A lysine flanked by leucines and glutamates marks the binding site on the target, an NTP pyrophosphohydrolase MazG-like domain-containing protein from Streptomycetaceae. A 72-residue minibinder is varied against this largely helical site, and each step is compared with the parent, the best design up to that point. All structures and substitution effects are computed, not measured, and rest on how a predictive model rates the interface.

Target sequence: MRDTWETIDRLVEWLDAESGVSPEMARLLRVLKISEEAGEVAEAIHGVTGSNPRKGNSHTWDDVQAELCDVIFTSMVALRTLTPEAEKIFAERLHHVAERSLNR

Starting binder sequence: ERLTAEDIAELRRLLEEWAKKYDADDPRGYRRIQALRTFFNAFSDEELQSIFPNFTKDTVIEFFRAFLKMPW

The predicted pose of the binder on its target:
Amino acid sequence: MRDTWETIDRLVEWLDAESGVSPEMARLLRVLKISEEAGEVAEAIHGVTGSNPRKGNSHTWDDVQAELCDVIFTSMVALRTLTPEAEKIFAERLHHVAERSLNR
Amino acid sequence: ERLTAEDIAELRRLLEEWAKKYDADDPRGYRRIQALRTFFNAFSDEELQSIFPNFTKDTVIEFFRAFLKMPW
Repeated sequence: MRDTWETIDRLVEWLDAESGVSPEMARLLRVLKISEEAGEVAEAIHGVTGSNPRKGNSHTWDDVQAELCDVIFTSMVALRTLTPEAEKIFAERLHHVAERSLNR
Repeated sequence: ERLTAEDIAELRRLLEEWAKKYDADDPRGYRRIQALRTFFNAFSDEELQSIFPNFTKDTVIEFFRAFLKMPW
């Protein structure tokens, strides 16, 4: 997990250097991007099930996995943009949910 | 200068016009325009003014273009 967050740190630094947008704009852009990625998961599900009769079976479960990965790292980029303590905050939140849900 | 209701109406029209221009040859652009439309449609004019309290209309257009150009 630490290597993953280190990679996310480098991605955020790269985005900050490349984008030229204000910090306020960067926060809004990166949080909104999560919504786009979540929509792509939904499209992939439609493609696997054939739920959209105009598209047929256009996707596989591998495509769903790829879109889930995009949701995950986009959310990590957004959280790291909001706080330098992203790894710690995520770990504490996950632990809290696990305690409540798993009765630990 | 703060966004007016007229500015927001123009921004909503702009997103509708962009949605008409995008086609099957740019499916990424189309999805990004739909995300922006969904976002703007979820909020009243007053809520959008609060989300963008220090943006002009042109700065919000800059925000739209930056979103369309995100690397993934």

The first step, W72S, replaces the binder's C-terminal tryptophan, which lies against target L15, F73 and V77, hydrogen bonds to target T74 and makes a backbone hydrogen bond with the target lysine, K33. The substitution is predicted to destabilize the complex and is dropped. No reliable binding mode emerges, probably because serine is too small and polar to cover the hydrophobic surface under the indole.

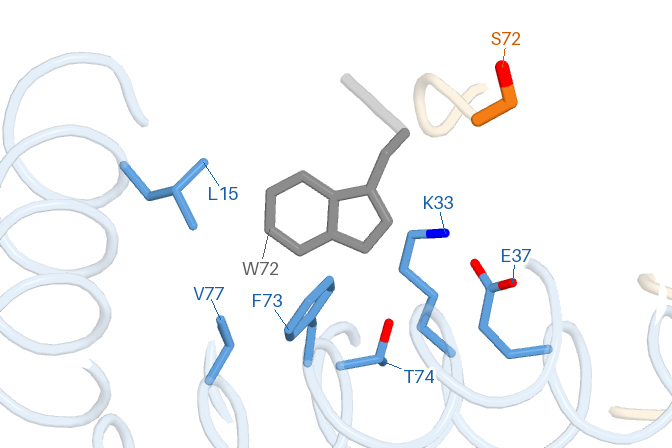
W72S beside target L15, K33, F73, T74 and V77, with the old side chain in gray, the new one in orange and target residues in blue. Throughout, dashed lines are the polar contacts of just the one model drawn; a bond that most other predictions lack is treated as absent in the text.

Step 2 combines R32H and F67E. Binder R32, in helix 2, forms a salt bridge with target E36 close to the like charge of K33, while F67, in helix 4, rests on target L29, L32, K33 and E36. Strong destabilization is predicted, and the parent stays. The variant cannot be placed with confidence. A carboxylate among leucines and a weakened salt bridge are both plausible costs.

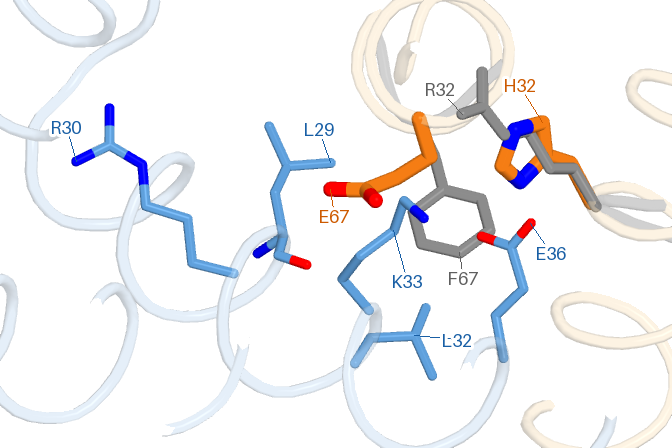
R32H and F67E, overlaid on the parent's pose, with target L29, L32, K33 and E36.

In step 3, R31I removes a helix 2 arginine that pairs with target E40, and W72I replaces the tryptophan on target L15, F73 and V77. The pair is predicted to destabilize the complex and is discarded. The binding geometry becomes uncertain. Isoleucine offers neither the arginine's charge nor the indole's breadth and hydrogen-bond donor, and either loss could matter.

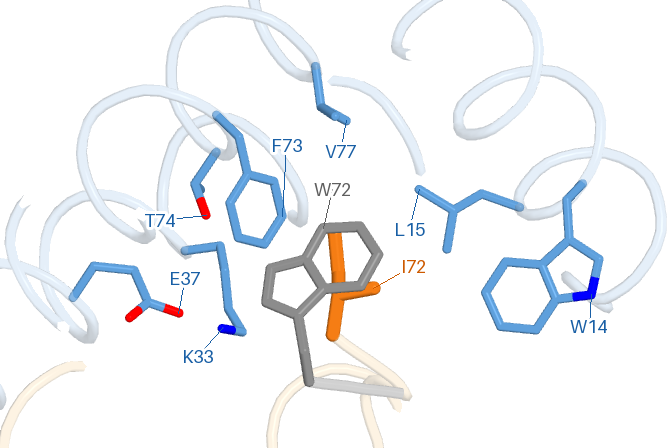
W72I with target W14, L15, F73, T74 and V77.

Step 4, S50G, alters a helix 3 serine with no persistent target contact. Predicted stability is essentially unchanged, so the parent is retained. The glycine also stays clear of the target.

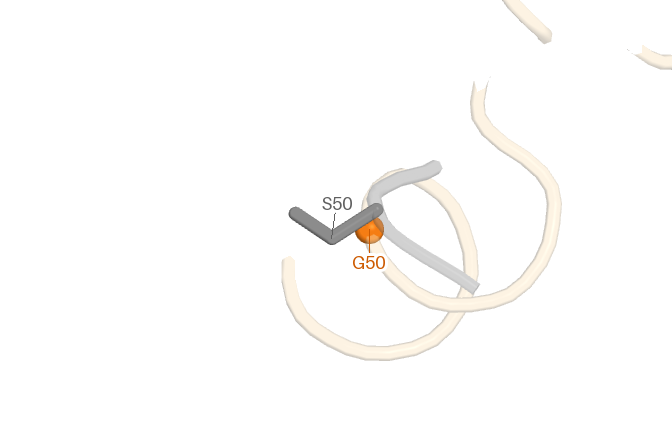
S50G, with no target residue near enough to draw.

Step 5 pairs D45S in helix 3 with T56S in a loop, both outside the binder's contact surface. The effect is predicted to be neutral, and neither is kept. Neither serine engages the target, which presumably explains the tolerance.

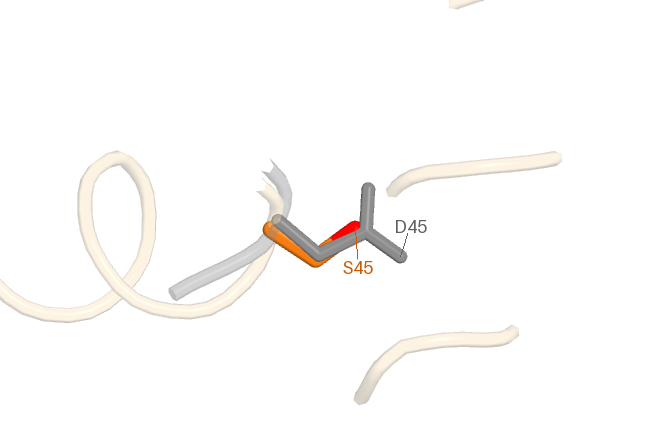
D45S, with no target residue in range.

Step 6 introduces F63R and A66D in helix 4. Binder F63 spans target M25, L28, L29 and L32, and A66 sits against target L29. Together the substitutions are predicted to destabilize the complex greatly, and they are rejected. No dependable pose remains, likely because burying charged groups on this nonpolar patch strips their water without compensation.

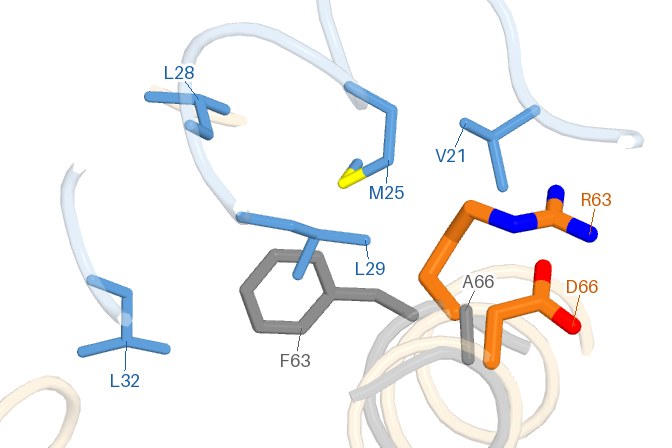
F63R and A66D with target M25, L28, L29 and L32.

Step 7, R32N with F67M, revisits the arginine paired with target E36 and the ring on target L29, L32, K33 and E36. A large destabilization is predicted, leaving the parent in place. The binder's position is again unresolved. Keeping position 67 hydrophobic is apparently not enough here, although the loss of the ring cannot be separated from that of the salt bridge.

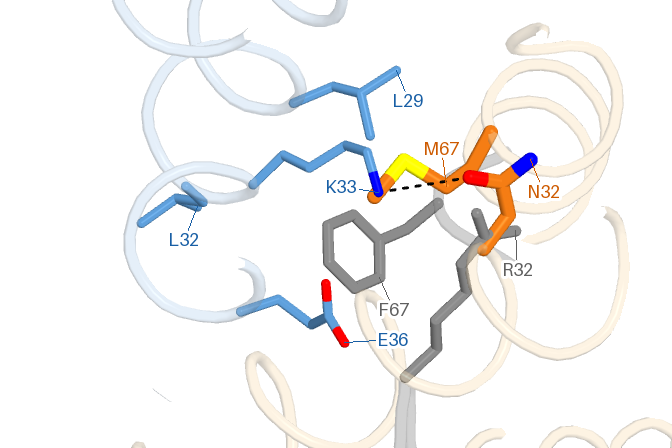
R32N and F67M with target L29, L32, K33 and E36.

In step 8, T59K changes a helix 4 threonine that only grazes target M25, and F67E again replaces the ring over target L29 and L32. This variant is predicted to destabilize the complex severely and is set aside. It has no well-defined pose. Both variants containing F67E fare similarly, suggesting that an acid is ill suited to these leucines and nearby target E36, but it is never tested alone.

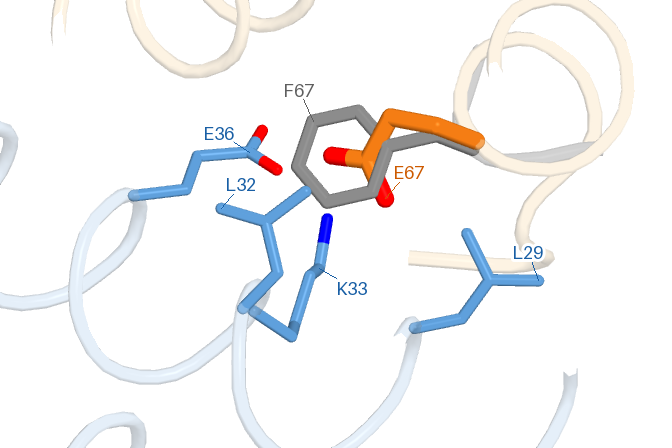
F67E with target L29, L32, K33 and E36.

Step 9 makes E1P at the binder's N-terminus and F43N in a loop, where neither original residue steadily touches the target. The pair is predicted to stabilize the complex and becomes the parent. The new residues also stay off the target, while binder M70 gains a contact with target R30. The contacts do not clearly explain the improvement.

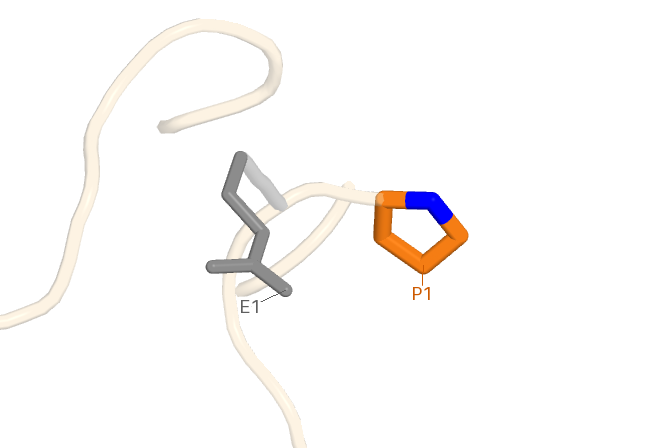
E1P, with the earlier binder overlaid on the variant's pose and no target residue nearby.

Step 10 combines F55I and F63V. Binder F55 reaches from a loop to target E24, M25 and L28, adjoining the patch covered by F63. The complex is predicted to be strongly destabilized, and both phenylalanines are retained. I55 makes no lasting contact, and V63 keeps only target M25 and L29. Elsewhere, binder A35 leaves target E36, and A66 and M70 leave target L29, while binder R31, F39 and F52 pick up target G39, L28 and M25, respectively. The smaller, β-branched side chains seem to underfill the patch and let the interface shift.

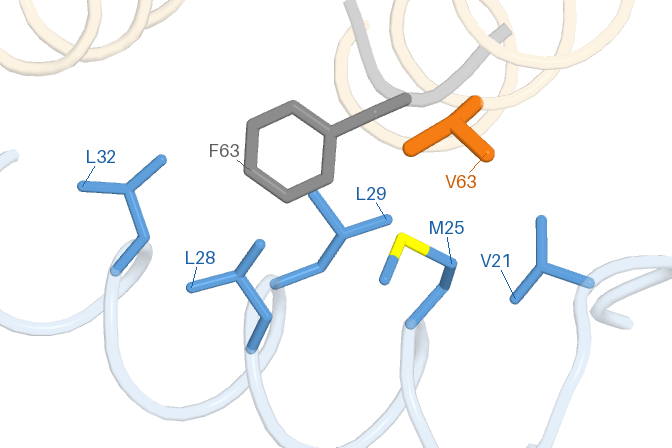
F63V with target M25, L28, L29 and L32.

Step 11, D45A, returns to the noncontacting aspartate in helix 3. No appreciable change in stability is predicted, and the parent stands. Alanine, like serine before it, does not engage the target, so this charge appears dispensable.

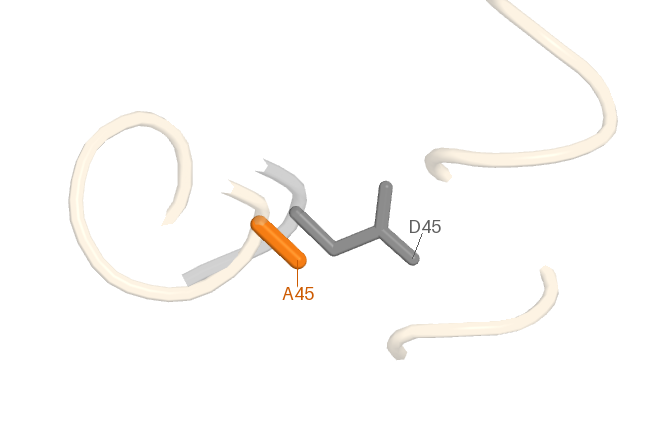
D45A, with no target residue close enough to show.

In step 12, E10D shortens a helix 1 glutamate that lies off the interface. The substitution is predicted to be neutral and is not adopted. Aspartate preserves the charge and likewise finds no target partner.

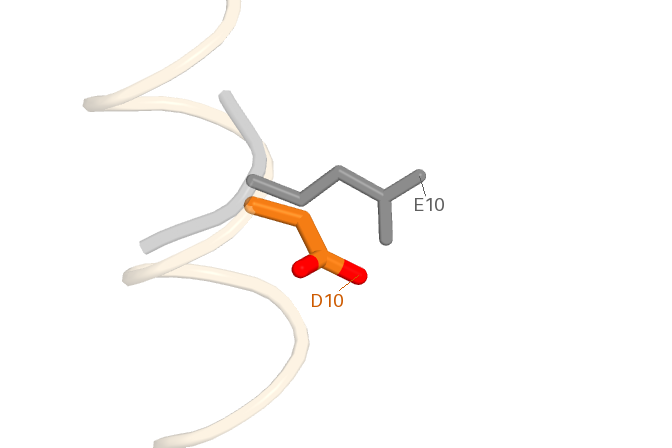
E10D, with no target residue in view.

Step 13 tests F55L alone, at the loop position that covers target E24, M25 and L28. It is predicted to destabilize the complex sharply and is discarded. No convincing bound arrangement is found. Because leucine is also hydrophobic, the size or flat shape of the ring is probably what this surface needs, consistent with the contacts lost by isoleucine here.

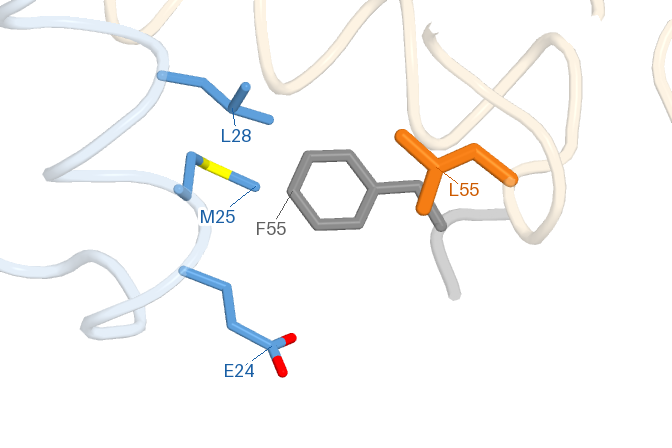
F55L with target E24, M25 and L28.

Step 14 joins Y30K in helix 2 with N43H in a loop, two binder positions without steady target contacts. Predicted stability stays about level, and the parent is unchanged. Neither new side chain takes up a contact, suggesting some latitude at both sites.

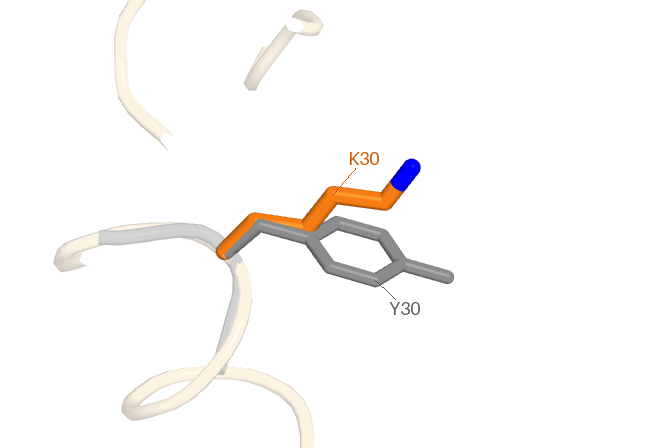
Y30K, with no target residue nearby.

Step 15 places P27K and A35V in helix 2. Binder P27 has no regular target partner, whereas A35 touches target E36. The substitutions are predicted to stabilize the complex, and both are carried forward. V35 meets target L32, S35 and E36, K27 brushes target E43, and binder R31 adds a contact with target E36. Valine may fill spare room at the edge of the hydrophobic patch, and lysine may complement the acidic surface, but their contributions are not separated.

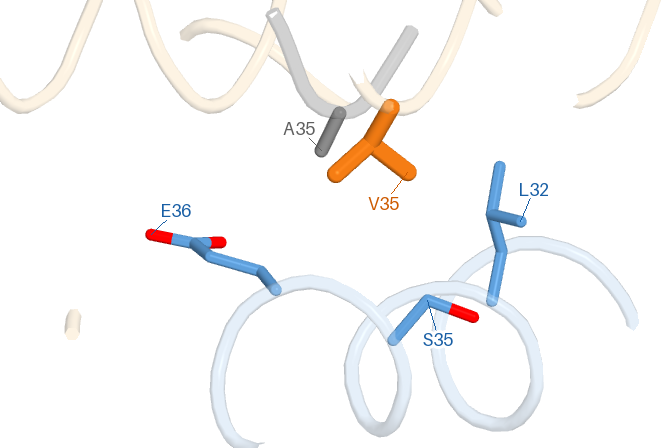
A35V with target L32, S35 and E36.

Step 16, M70F, changes a methionine in the binder's C-terminal loop that lies along target L29, R30 and K33. Stabilization of the complex is predicted, and the substitution is kept. F70 contacts target R30 and K33 but no longer L29, so added partners do not explain the gain. A rigid ring may sit better against the aliphatic stems of these basic residues than flexible methionine does.

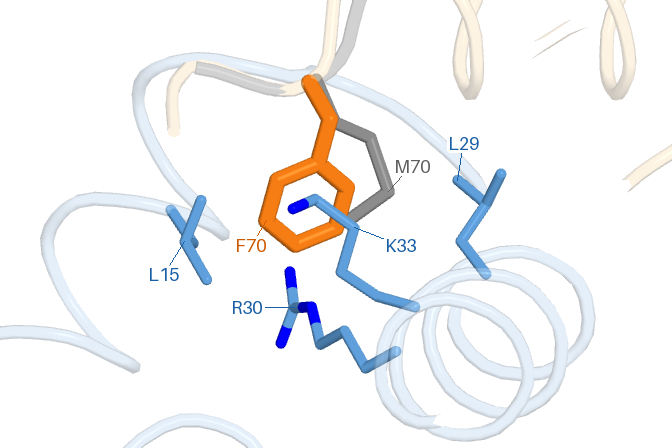
M70F with target L15, L29, R30 and K33.

The best design overall carries E1P, P27K, A35V, F43N and M70F. It is predicted to form a much more stable complex than the starting binder, and its interface is modelled with confidence.

Final binder sequence: PRLTAEDIAELRRLLEEWAKKYDADDKRGYRRIQVLRTFFNANSDEELQSIFPNFTKDTVIEFFRAFLKFPW

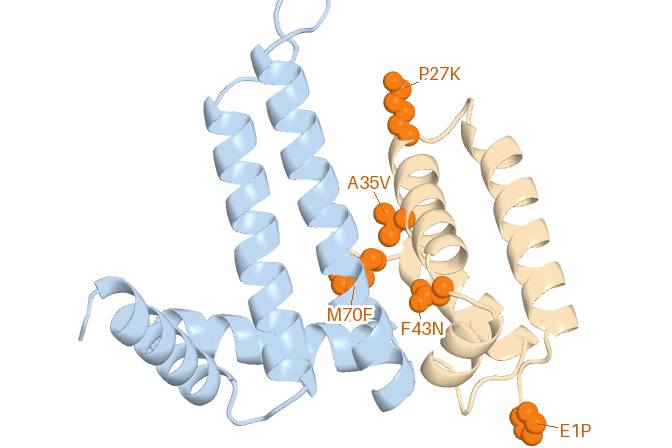
The final complex, with the target in pale blue, the binder in pale orange and side chains that differ from the start as orange spheres.

The predictions favor a binder that covers target M25, L28, L29 and L32 with aromatic rings at positions 55, 63 and 67, supported by binder F39, F52 and A66. The evidence is most direct for F55, since the other two rings change only in pairs. At the C-terminus, they favor phenylalanine at 70 against target R30 and K33, and tryptophan at 72 to cover target L15, F73 and V77 and hydrogen bond to T74. Along helix 2, the preferred design has valine at 35 and arginines at 31 and 32, whose salt bridges reach target E40 and E43, and E36, respectively. Changes to avoid are charges facing the hydrophobic patch, smaller replacements for the rings and, less certainly, loss of the arginines. Most substitutions away from the interface are predicted to matter little.